Student: The target is ribosomal RNA small subunit methyltransferase E from Streptococcus, and the binder is an 89-residue minibinder.

Target sequence: MQQYFIKGQVENPVIIKDKDAVKHMFNVMRLTEDDQVVLVFEDGIKHLARVTDRENHVFEVIEDLADNVEMPVSVTIASGFPKGDKLELVTQKATELGAQAIWAFPADWSVVKWDGKKLAKKEDKLAKIALGAAEQSKRNRVPEVRLFEKKGGISIRIS

Starting binder sequence: EEEIVFVFVVRYSKGDDKDKKDELYLFVEEFFEFFGDDGTKEQVLEIFEFAFELFGDDDDDDDDDEEIEARFYLFDNGEIIIFFELDDR

Co-folded model of the target and the binder:
């Protein structure tokens, strides 16, 4: 059964406005009326929902599922920017394994400089990877992905 | 504010030995014996092993002496932060 993370608080009926979710639901999975999915809102609860209006993307929430797969321990992976595209792999696998956050920062001696606009674009791409991995792993939460311009941005936690 | 309860530091190289992994396993065992969360231990260990192996397996062949530093910070609220940083020696 497909799972989707939906921004906002749970409502009933639910109208799905997220274009990526709509495309996956109705163009890729080809859902029709009475087909079921799991919707997870910002409450972290898995809501079993049924399509009631395919054209207007309307769902009825029919049941709250009790399963919570989140660890009681919060694990953050923070890494110097690895070479190549390893950060995408780290994001995907850390999400599958249950990490709550993935952070990355430039090494003190790194020659690679990232401006804020380029960093935000890369962060958005990694956030989408985390979202997809969390949906496939049936998580109750999508981990935070955060890229820092400077290592010092992290030191607030480790001072 | 949260406070640091434990800090564990390990340095290892690409393809590095079982002794460094055994130190990590001992740290994880000691941590969960202290905090008593048997259901989470294996999941946390999987994250640690994955990160340990991934950052130790660098595709760049022009620097065979690269060393990874992993710093594990445990906070009194149950939060764990793991830093991986390449230490080019």
């Amino acid at each position: 059964m497909q799972q989707y993370f939906i921004k906002g608080q749970v409502e009933n009926p639910v109208i799905i406005k997220d274009k990526d979710a709509v495309k996956h639901m109705f163009n890729v999975m080809r859902l029709t009326e009475d087909d079921q999915v799991v919707l997870v809102f910002e409450d972290g609860i898995k809501h079993l929902a049924r399509v009631t209006d395919r054209e207007n993307h309307v769902f009825e929430v029919i049941e709250d599922l009790a399963d919570n797969v989140e660890m009681p321990v919060s694990v953050t992976i923070a890494s110097g920017f690895p070479k190549g595209d390893k950060l995408e792999l780290v994001t995907q696998k850390a999400t599958e394994l249950g990490a709550q956050a993935i952070w990355a920062f430039p090494a003190d001696w790194s020659v690679v400089k990232w401006d804020g606009k380029k960093l935000a674009k890369k962060e958005d791409k990694l956030a989408k990877i985390a979202l997809g991995a969390a949906e496939q792993s049936k998580r109750n939460r999508v981990p935070e992905v955060r890229l820092f311009e400077k290592k010092g941005g992290i030191s607030i936690r480790i001072s | 504010e949260e406070e640091i309860v434990f800090v564990f530091v390990v340095r290892y190289s690409k393809g590095d030995d079982k002794d460094k992994k055994d130190e990590l396993y001992l740290f994880v065992e000691e941590f969960f014996e202290f905090f008593g969360d048997d259901g989470t231990k294996e999941q946390v260990l999987e994250i640690f092993e994955f990160a340990f192996e991934l950052f130790g397996d660098d595709d760049d062949d022009d620097d065979d002496d690269e060393e990874i530093e992993a710093r594990f910070y445990l906070f009194d609220n149950g939060e764990i932060i793991i830093f991986f940083e390449l230490d080019d020696r």

All the structures and binding changes we discuss are a computational model's predictions, not observations. The first variant is p.Asp37Glu/p.Glu85Asp, with one substitution in a binder loop and one in strand 3. How does it fare?

Tutor: It is less likely to bind than the starting design, by the model, so the start remains the current lead. Asp37 only grazes the target's Pro72, and Glu37 finds no lasting partner. At 85, both acids form a salt bridge with the target's Lys151, and the shorter Asp also loses an unfavorable closeness to the target's Asp108. These contacts don't explain the drop, and the two substitutions can't be separated here.

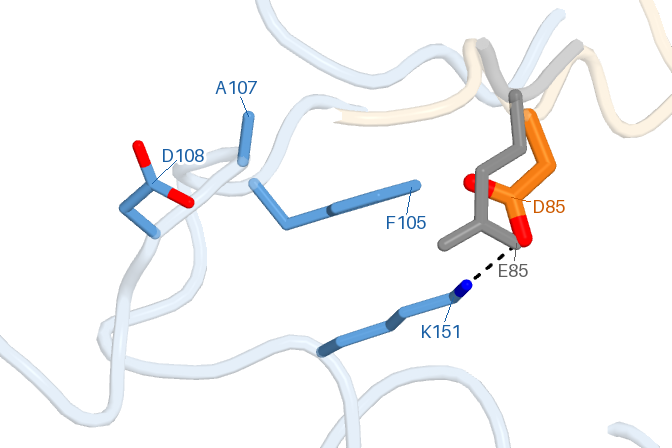
Binder p.Glu85Asp near the target's Phe105, Ala107, Asp108 and Lys151, with the old side chain gray, the new one orange and the target's residues blue. The close-ups each come from a single predicted structure, whose polar contacts are dashed; the description keeps to bonds found in a majority of the models.

Student: What about p.Ile47Leu/p.Asp58Ser, in helix 2 and the loop after it?

Tutor: Predicted binding is about level with the current lead, and the substitutions are not carried forward. Ile47 packs against the target's Val75, Ile77 and Leu97; Leu47 keeps all three and adds Ala94. Asp58 has a salt bridge with the target's Lys86, which Ser58 reduces to a faint touch. Leu and Ile are similar in size and greasiness, which probably makes that exchange mild.

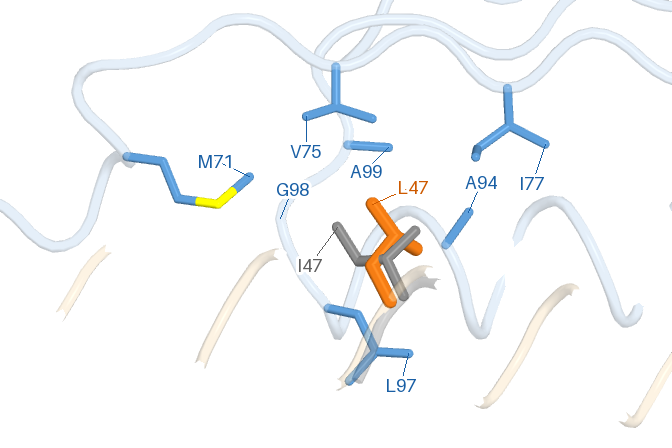
Binder p.Ile47Leu near the target's Met71, Val75, Ile77, Ala94, Leu97, Gly98 and Ala99.

Student: Next is p.Glu46Phe/p.Asp57Asn/p.Glu79Trp: helix 2, the following loop and strand 3.

Tutor: This one is predicted to weaken binding greatly, so the lead stays put. In the lead, Glu46 packs on the target's Leu97, the backbone of Asp57 hydrogen-bonds to Lys86, and Glu79 forms a salt bridge with Arg157. For the variant, the model finds no placement it trusts, so there are no new contacts to read. Trp79 can't replace Glu's negative charge opposite Arg157, which may contribute, but the three changes remain entangled.

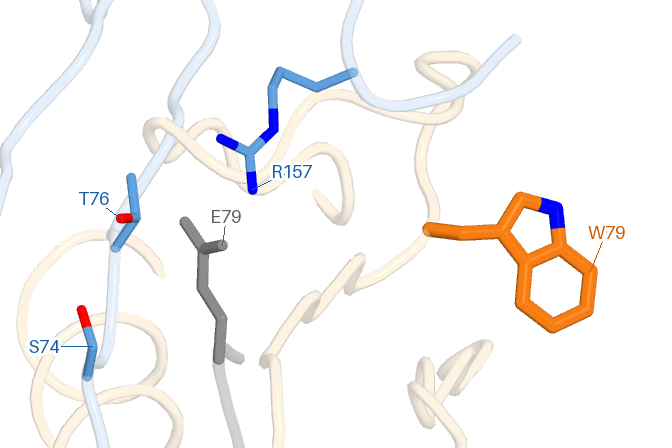
Binder p.Glu79Trp, laid onto the earlier design's pose, near the target's Ser74, Thr76 and Arg157.

Student: Now a single substitution in strand 3, p.Phe83Leu.

Tutor: The model rates it far more likely to bind, and it becomes the current lead. Phe83 packs on the target's Ala78, Phe105, Ile154 and Ile158, while Leu83 touches only Ala78 and Phe105. Fewer contacts can't account for a large gain. One inference is that the smaller side chain fits this spot with less crowding.

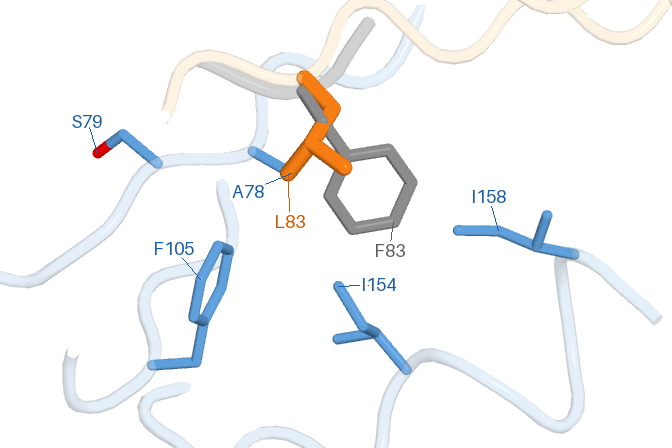
Binder p.Phe83Leu near the target's Ala78, Ser79, Phe105, Ile154 and Ile158.

Student: With Leu83 in place, what does p.Lys14Arg/p.Gln43Asp do, in a loop and in helix 2?

Tutor: It is predicted to weaken binding severely, and the lead is unchanged. Lys14 sits near the target's Lys86, a like charge that Arg14 would retain. Gln43 packs on the target's Met71, and its side chain hydrogen-bonds to the backbone of Leu97. The model offers no dependable pose for the variant. Asp43 is shorter and charged, so it may be a poor stand-in for Gln, though the pair was tried only together.

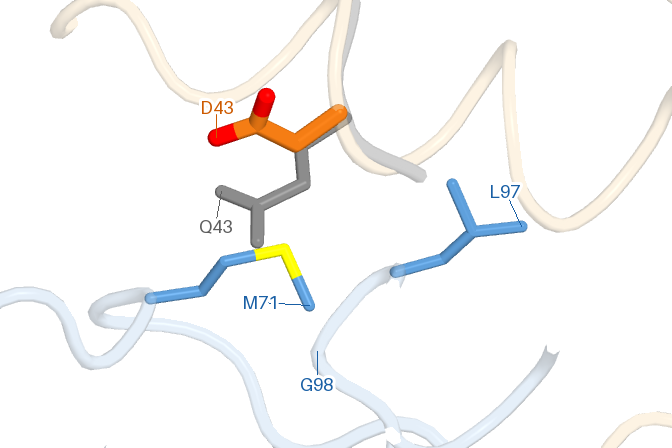
Binder p.Gln43Asp near the target's Met71, Leu97 and Gly98.

Student: And p.Leu54Val/p.Asp88Glu, at the end of helix 2 and in the loop near the C-terminus?

Tutor: By the model it is less likely to bind, so neither substitution is kept. Position 54 holds the same contacts either way: packing on the target's Lys86 and Val90, plus a backbone hydrogen bond to Lys86. Position 88 packs on the target's Trp109 before and after. The listed contacts therefore leave the loss unexplained.

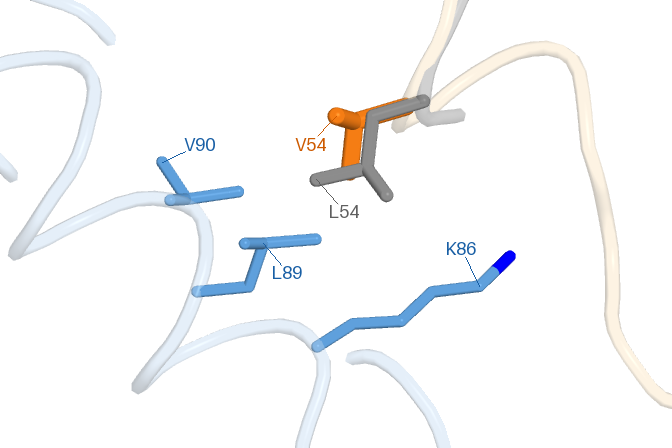
Binder p.Leu54Val near the target's Lys86, Leu89 and Val90.

Student: How about three strand 3 changes, p.Glu79Asp/p.Ile81Asp/p.Leu83Phe?

Tutor: Binding is predicted to be much weaker, and Leu83 stays in the lead. Glu79 merely brushes the target's Ser74 in this lead, and Ile81 packs on Trp103. In the variant, Asp79 and Asp81 both form salt bridges with the target's Arg157, while Phe83 packs on Thr76, Ala78 and Trp103. The whole pose shifts as well. Perhaps the new charge pairs don't repay the lost greasy surface at 81, but no single substitution can be blamed.

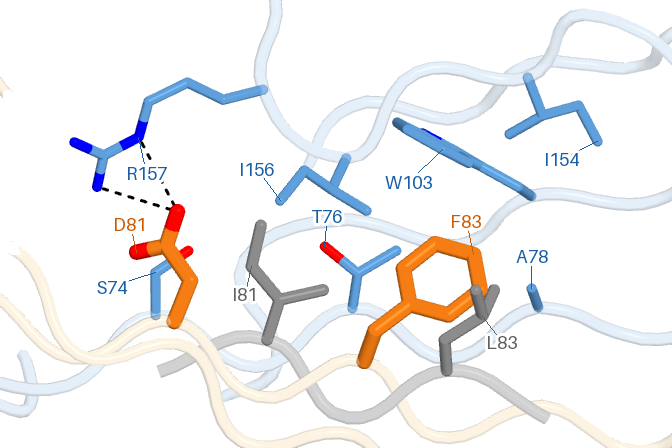
Binder p.Leu83Phe and p.Ile81Asp, with the old binder laid onto the new pose, near the target's Ser74, Thr76, Ala78, Trp103, Ile154, Ile156 and Arg157.

Student: Then p.Glu85Asp by itself, in the current lead?

Tutor: It is predicted to weaken binding, so Glu85 remains. Glu85 has a salt bridge with the target's Lys151 despite lying near the like-charged Asp108; Asp85 has no lasting contact with either. Asp is one carbon shorter, so it may simply hold Lys151 less reliably.

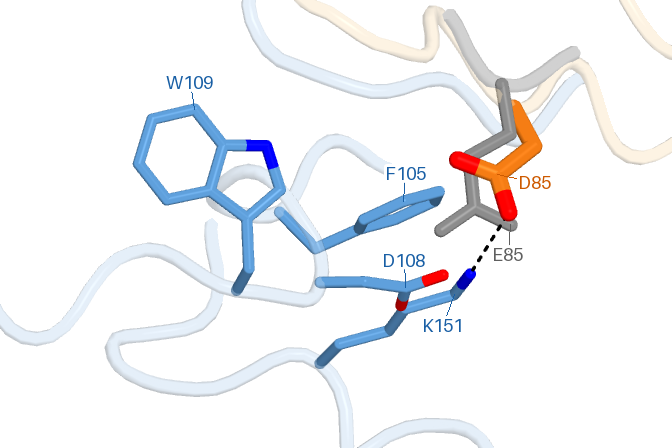
Binder p.Glu85Asp near the target's Phe105, Asp108, Trp109 and Lys151.

Student: What of p.Gln43Trp/p.Phe84Ile, one in helix 2 and one in strand 3?

Tutor: The model makes this far less likely to bind, and the lead holds. Trp43 still packs on the target's Met71 but loses Gln43's hydrogen bond to the backbone of Leu97. Ile84 keeps the backbone pairing with Ala78 and Gly80, yet gives up Phe84's packing on Ile77 and Ser79. Losing a polar group at 43 and an aromatic ring at 84 could each matter; their shares are unknown.

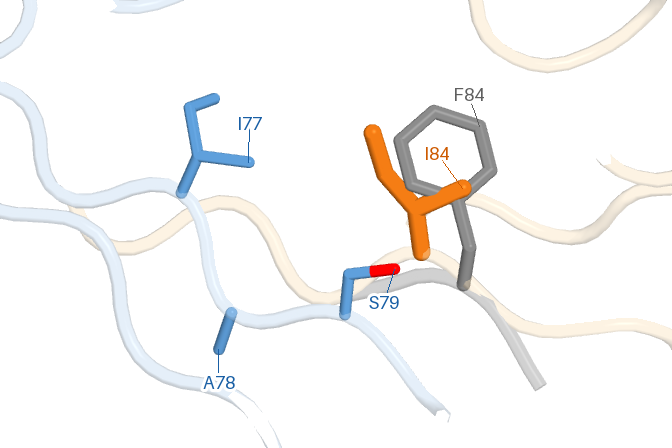
Binder p.Phe84Ile near the target's Ile77, Ala78 and Ser79.

Student: Next, p.Glu46Ile/p.Phe55Met/p.Asp62Asn: two positions in helix 2 and one in a loop.

Tutor: This variant is predicted to bind much more weakly, and nothing is carried forward. Ile46 packs on the target's Leu97, which Glu46 only skims. Phe55 packs on Ser79, Pro82 and Val90, whereas Met55 has just a slight touch on Ser79. Asn62 loses Asp62's salt bridge with Lys83. The lost aromatic surface at 55 is a plausible contributor, not an isolated cause.

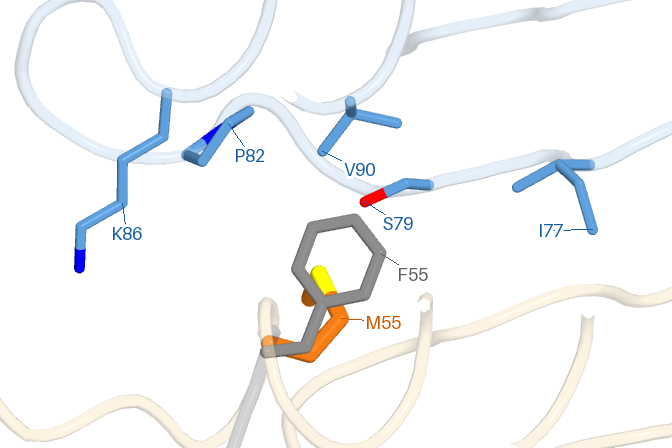
Binder p.Phe55Met near the target's Ile77, Ser79, Pro82, Lys86 and Val90.

Student: And p.Phe27Lys/p.Gln43Arg/p.Leu86Phe, spread over helix 1, helix 2 and strand 3?

Tutor: It is more likely to bind, by the model, and all three substitutions enter the current lead. Position 27 has no steady target contact before or after. Arg43 keeps the packing on the target's Met71, and its side chain now hydrogen-bonds to the backbone of Val69 instead of Leu97. Leu86 has no steady contact, but Phe86 packs on Gly80 and Pro82, and its backbone hydrogen-bonds to Trp109. The larger aromatic surface at 86 may help, though the gain belongs to the trio.

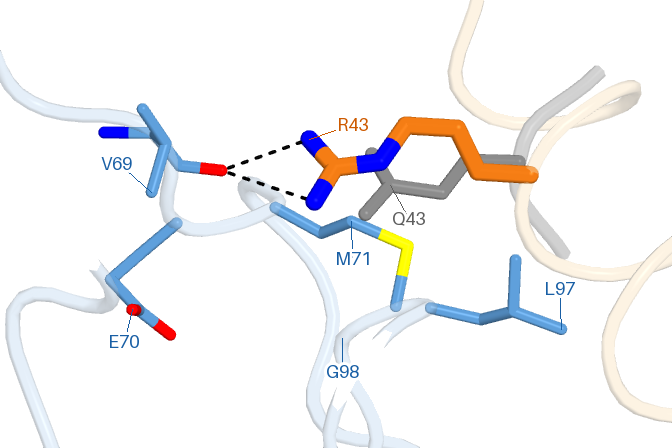
Binder p.Gln43Arg near the target's Val69, Glu70, Met71, Leu97 and Gly98.

Student: From that lead, what happens with p.Ile81Glu/p.Ile82Leu in strand 3 and p.Asp88Asn in the loop beyond?

Tutor: Binding is predicted to weaken greatly, so the lead keeps its residues. Ile81 packs on the target's Thr76 and Trp103; Glu81 moves to Ser74 and Ile156. Position 82 exchanges backbone pairing with Thr76 and Ala78 for pairing with Ser74 and Thr76, and the pose shifts. Position 88 makes only marginal contacts in both. Putting a charge where Ile81 meets greasy surface may be unfavorable, but the changes came together.

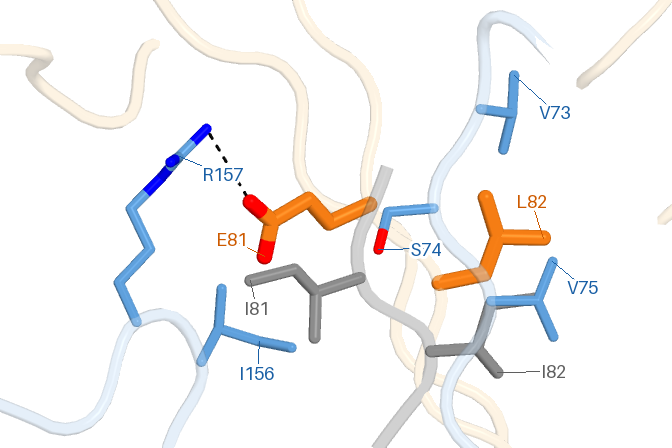
Binder p.Ile82Leu and p.Ile81Glu, with the old binder laid onto the new pose, near the target's Val73, Ser74, Val75, Ile156 and Arg157.

Student: How does p.Leu54Arg/p.Asp62Asn compare, in helix 2 and the loop?

Tutor: The prediction is essentially unchanged, and the lead stays as it is. Arg54 packs on the same target residues as Leu54: Lys86, Leu89 and Val90. Asn62 loses the salt bridge with the target's Lys83. Arg's long carbon chain may preserve the packing at 54, although offsetting effects can't be excluded.

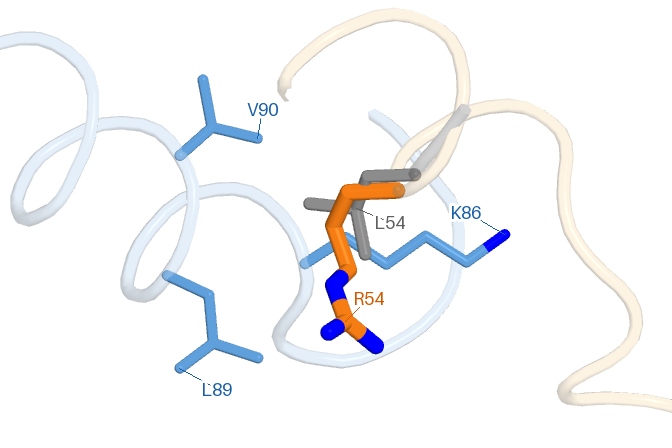
Binder p.Leu54Arg near the target's Lys86, Leu89 and Val90.

Student: What about p.Val44Leu/p.Glu66Ile, in helix 2 and a loop?

Tutor: It is predicted to strengthen binding, and both substitutions join the current lead. Val44 packs on the target's Val75 alone, while Leu44 reaches Met71, Val73 and Val75. Position 66 has no steady target contact in either form. Leu's extra length plausibly helps it cover this greasy patch, but this variant alone doesn't separate 44 from 66.

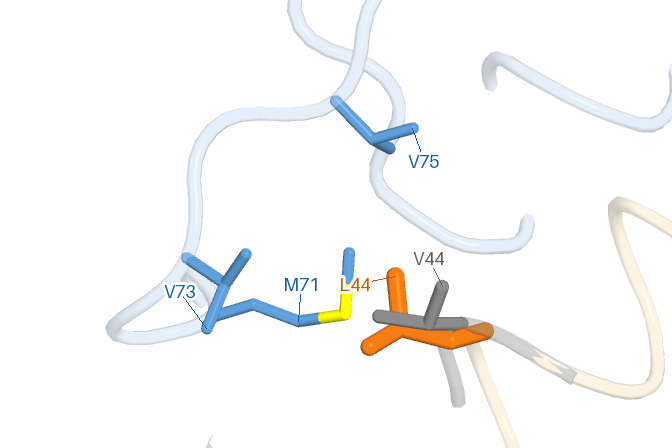
Binder p.Val44Leu near the target's Met71, Val73 and Val75.

Student: And p.Asp58Ser alone, in the loop after helix 2?

Tutor: No real difference is predicted, so Asp58 simply stays. Neither residue has a steady target contact in this lead, which fits the flat result.

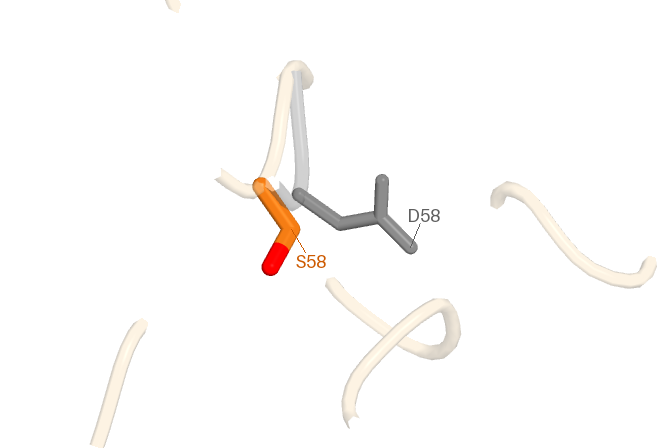
Binder p.Asp58Ser, with no target residue close enough to be drawn.

Student: Now p.Leu44Val alone, with Ile66 left in place?

Tutor: It is less likely to bind, by the model, and Leu44 is retained. Val44 keeps the target's Val75 but loses Met71 and Val73. Because only 44 changes, this supports the idea that Leu's larger side chain matters here.

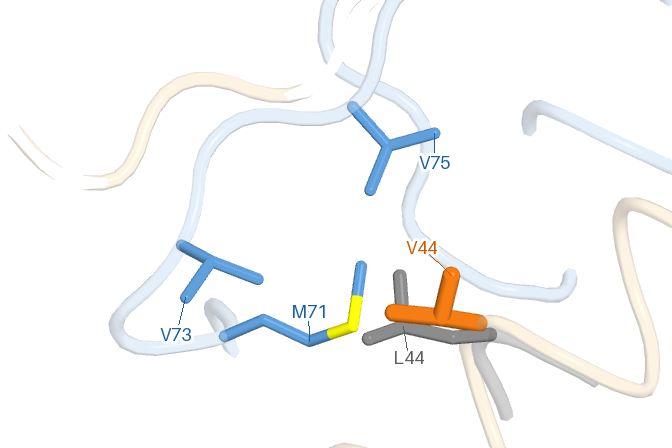
Binder p.Leu44Val near the target's Met71, Val73 and Val75.

Student: Which design is best overall?

Tutor: The lead carrying p.Phe27Lys/p.Gln43Arg/p.Val44Leu/p.Glu66Ile/p.Phe83Leu/p.Leu86Phe, which is predicted to bind far better than the start.

Final binder sequence: EEEIVFVFVVRYSKGDDKDKKDELYLKVEEFFEFFGDDGTKERLLEIFEFAFELFGDDDDDDDDDIEIEARFYLFDNGEIIILFEFDDR

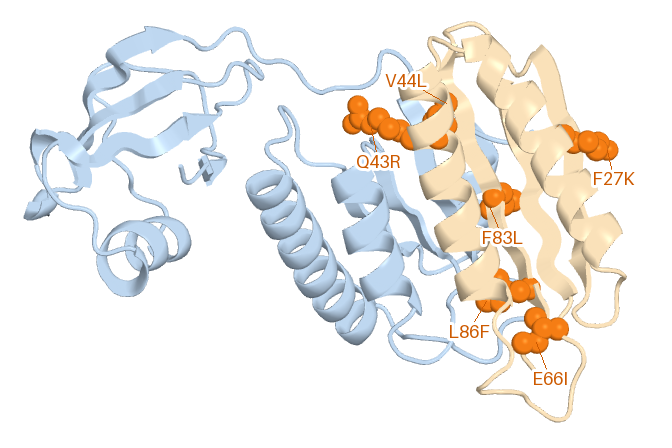
The whole final complex, with the target pale blue, the binder pale orange and the side chains that differ from the start shown as orange spheres.

Student: So what does this target want from a binder?

Tutor: The predictions favor two cooperating surfaces. In strand 3, backbone pairing at 80, 82 and 84 runs along the target's Ser74 to Gly80, with greasy side chains alongside. Position 83 favors Leu over Phe, the clearest large effect. Position 85 favors Glu over Asp, facing Lys151. Ile81 and Phe84 look worth keeping, and Phe86 looks useful, but those substitutions were tested only in combinations.

In helix 2, Leu44 suits the target's Met71, Val73 and Val75 better than Val does. Arg43 combines packing with a side-chain hydrogen bond to the target's backbone; Asp and Trp there appeared only in much weaker variants, always with other changes. Phe50 and Phe55 supply aromatic packing around Val90, though 50 was never varied and 55 only in company.

Be wary of acids at 81, of trimming 44 or 85, and of assuming more contacts mean better binding. Asp58 can become Ser at little predicted cost, so effort is better spent on the strand and helix.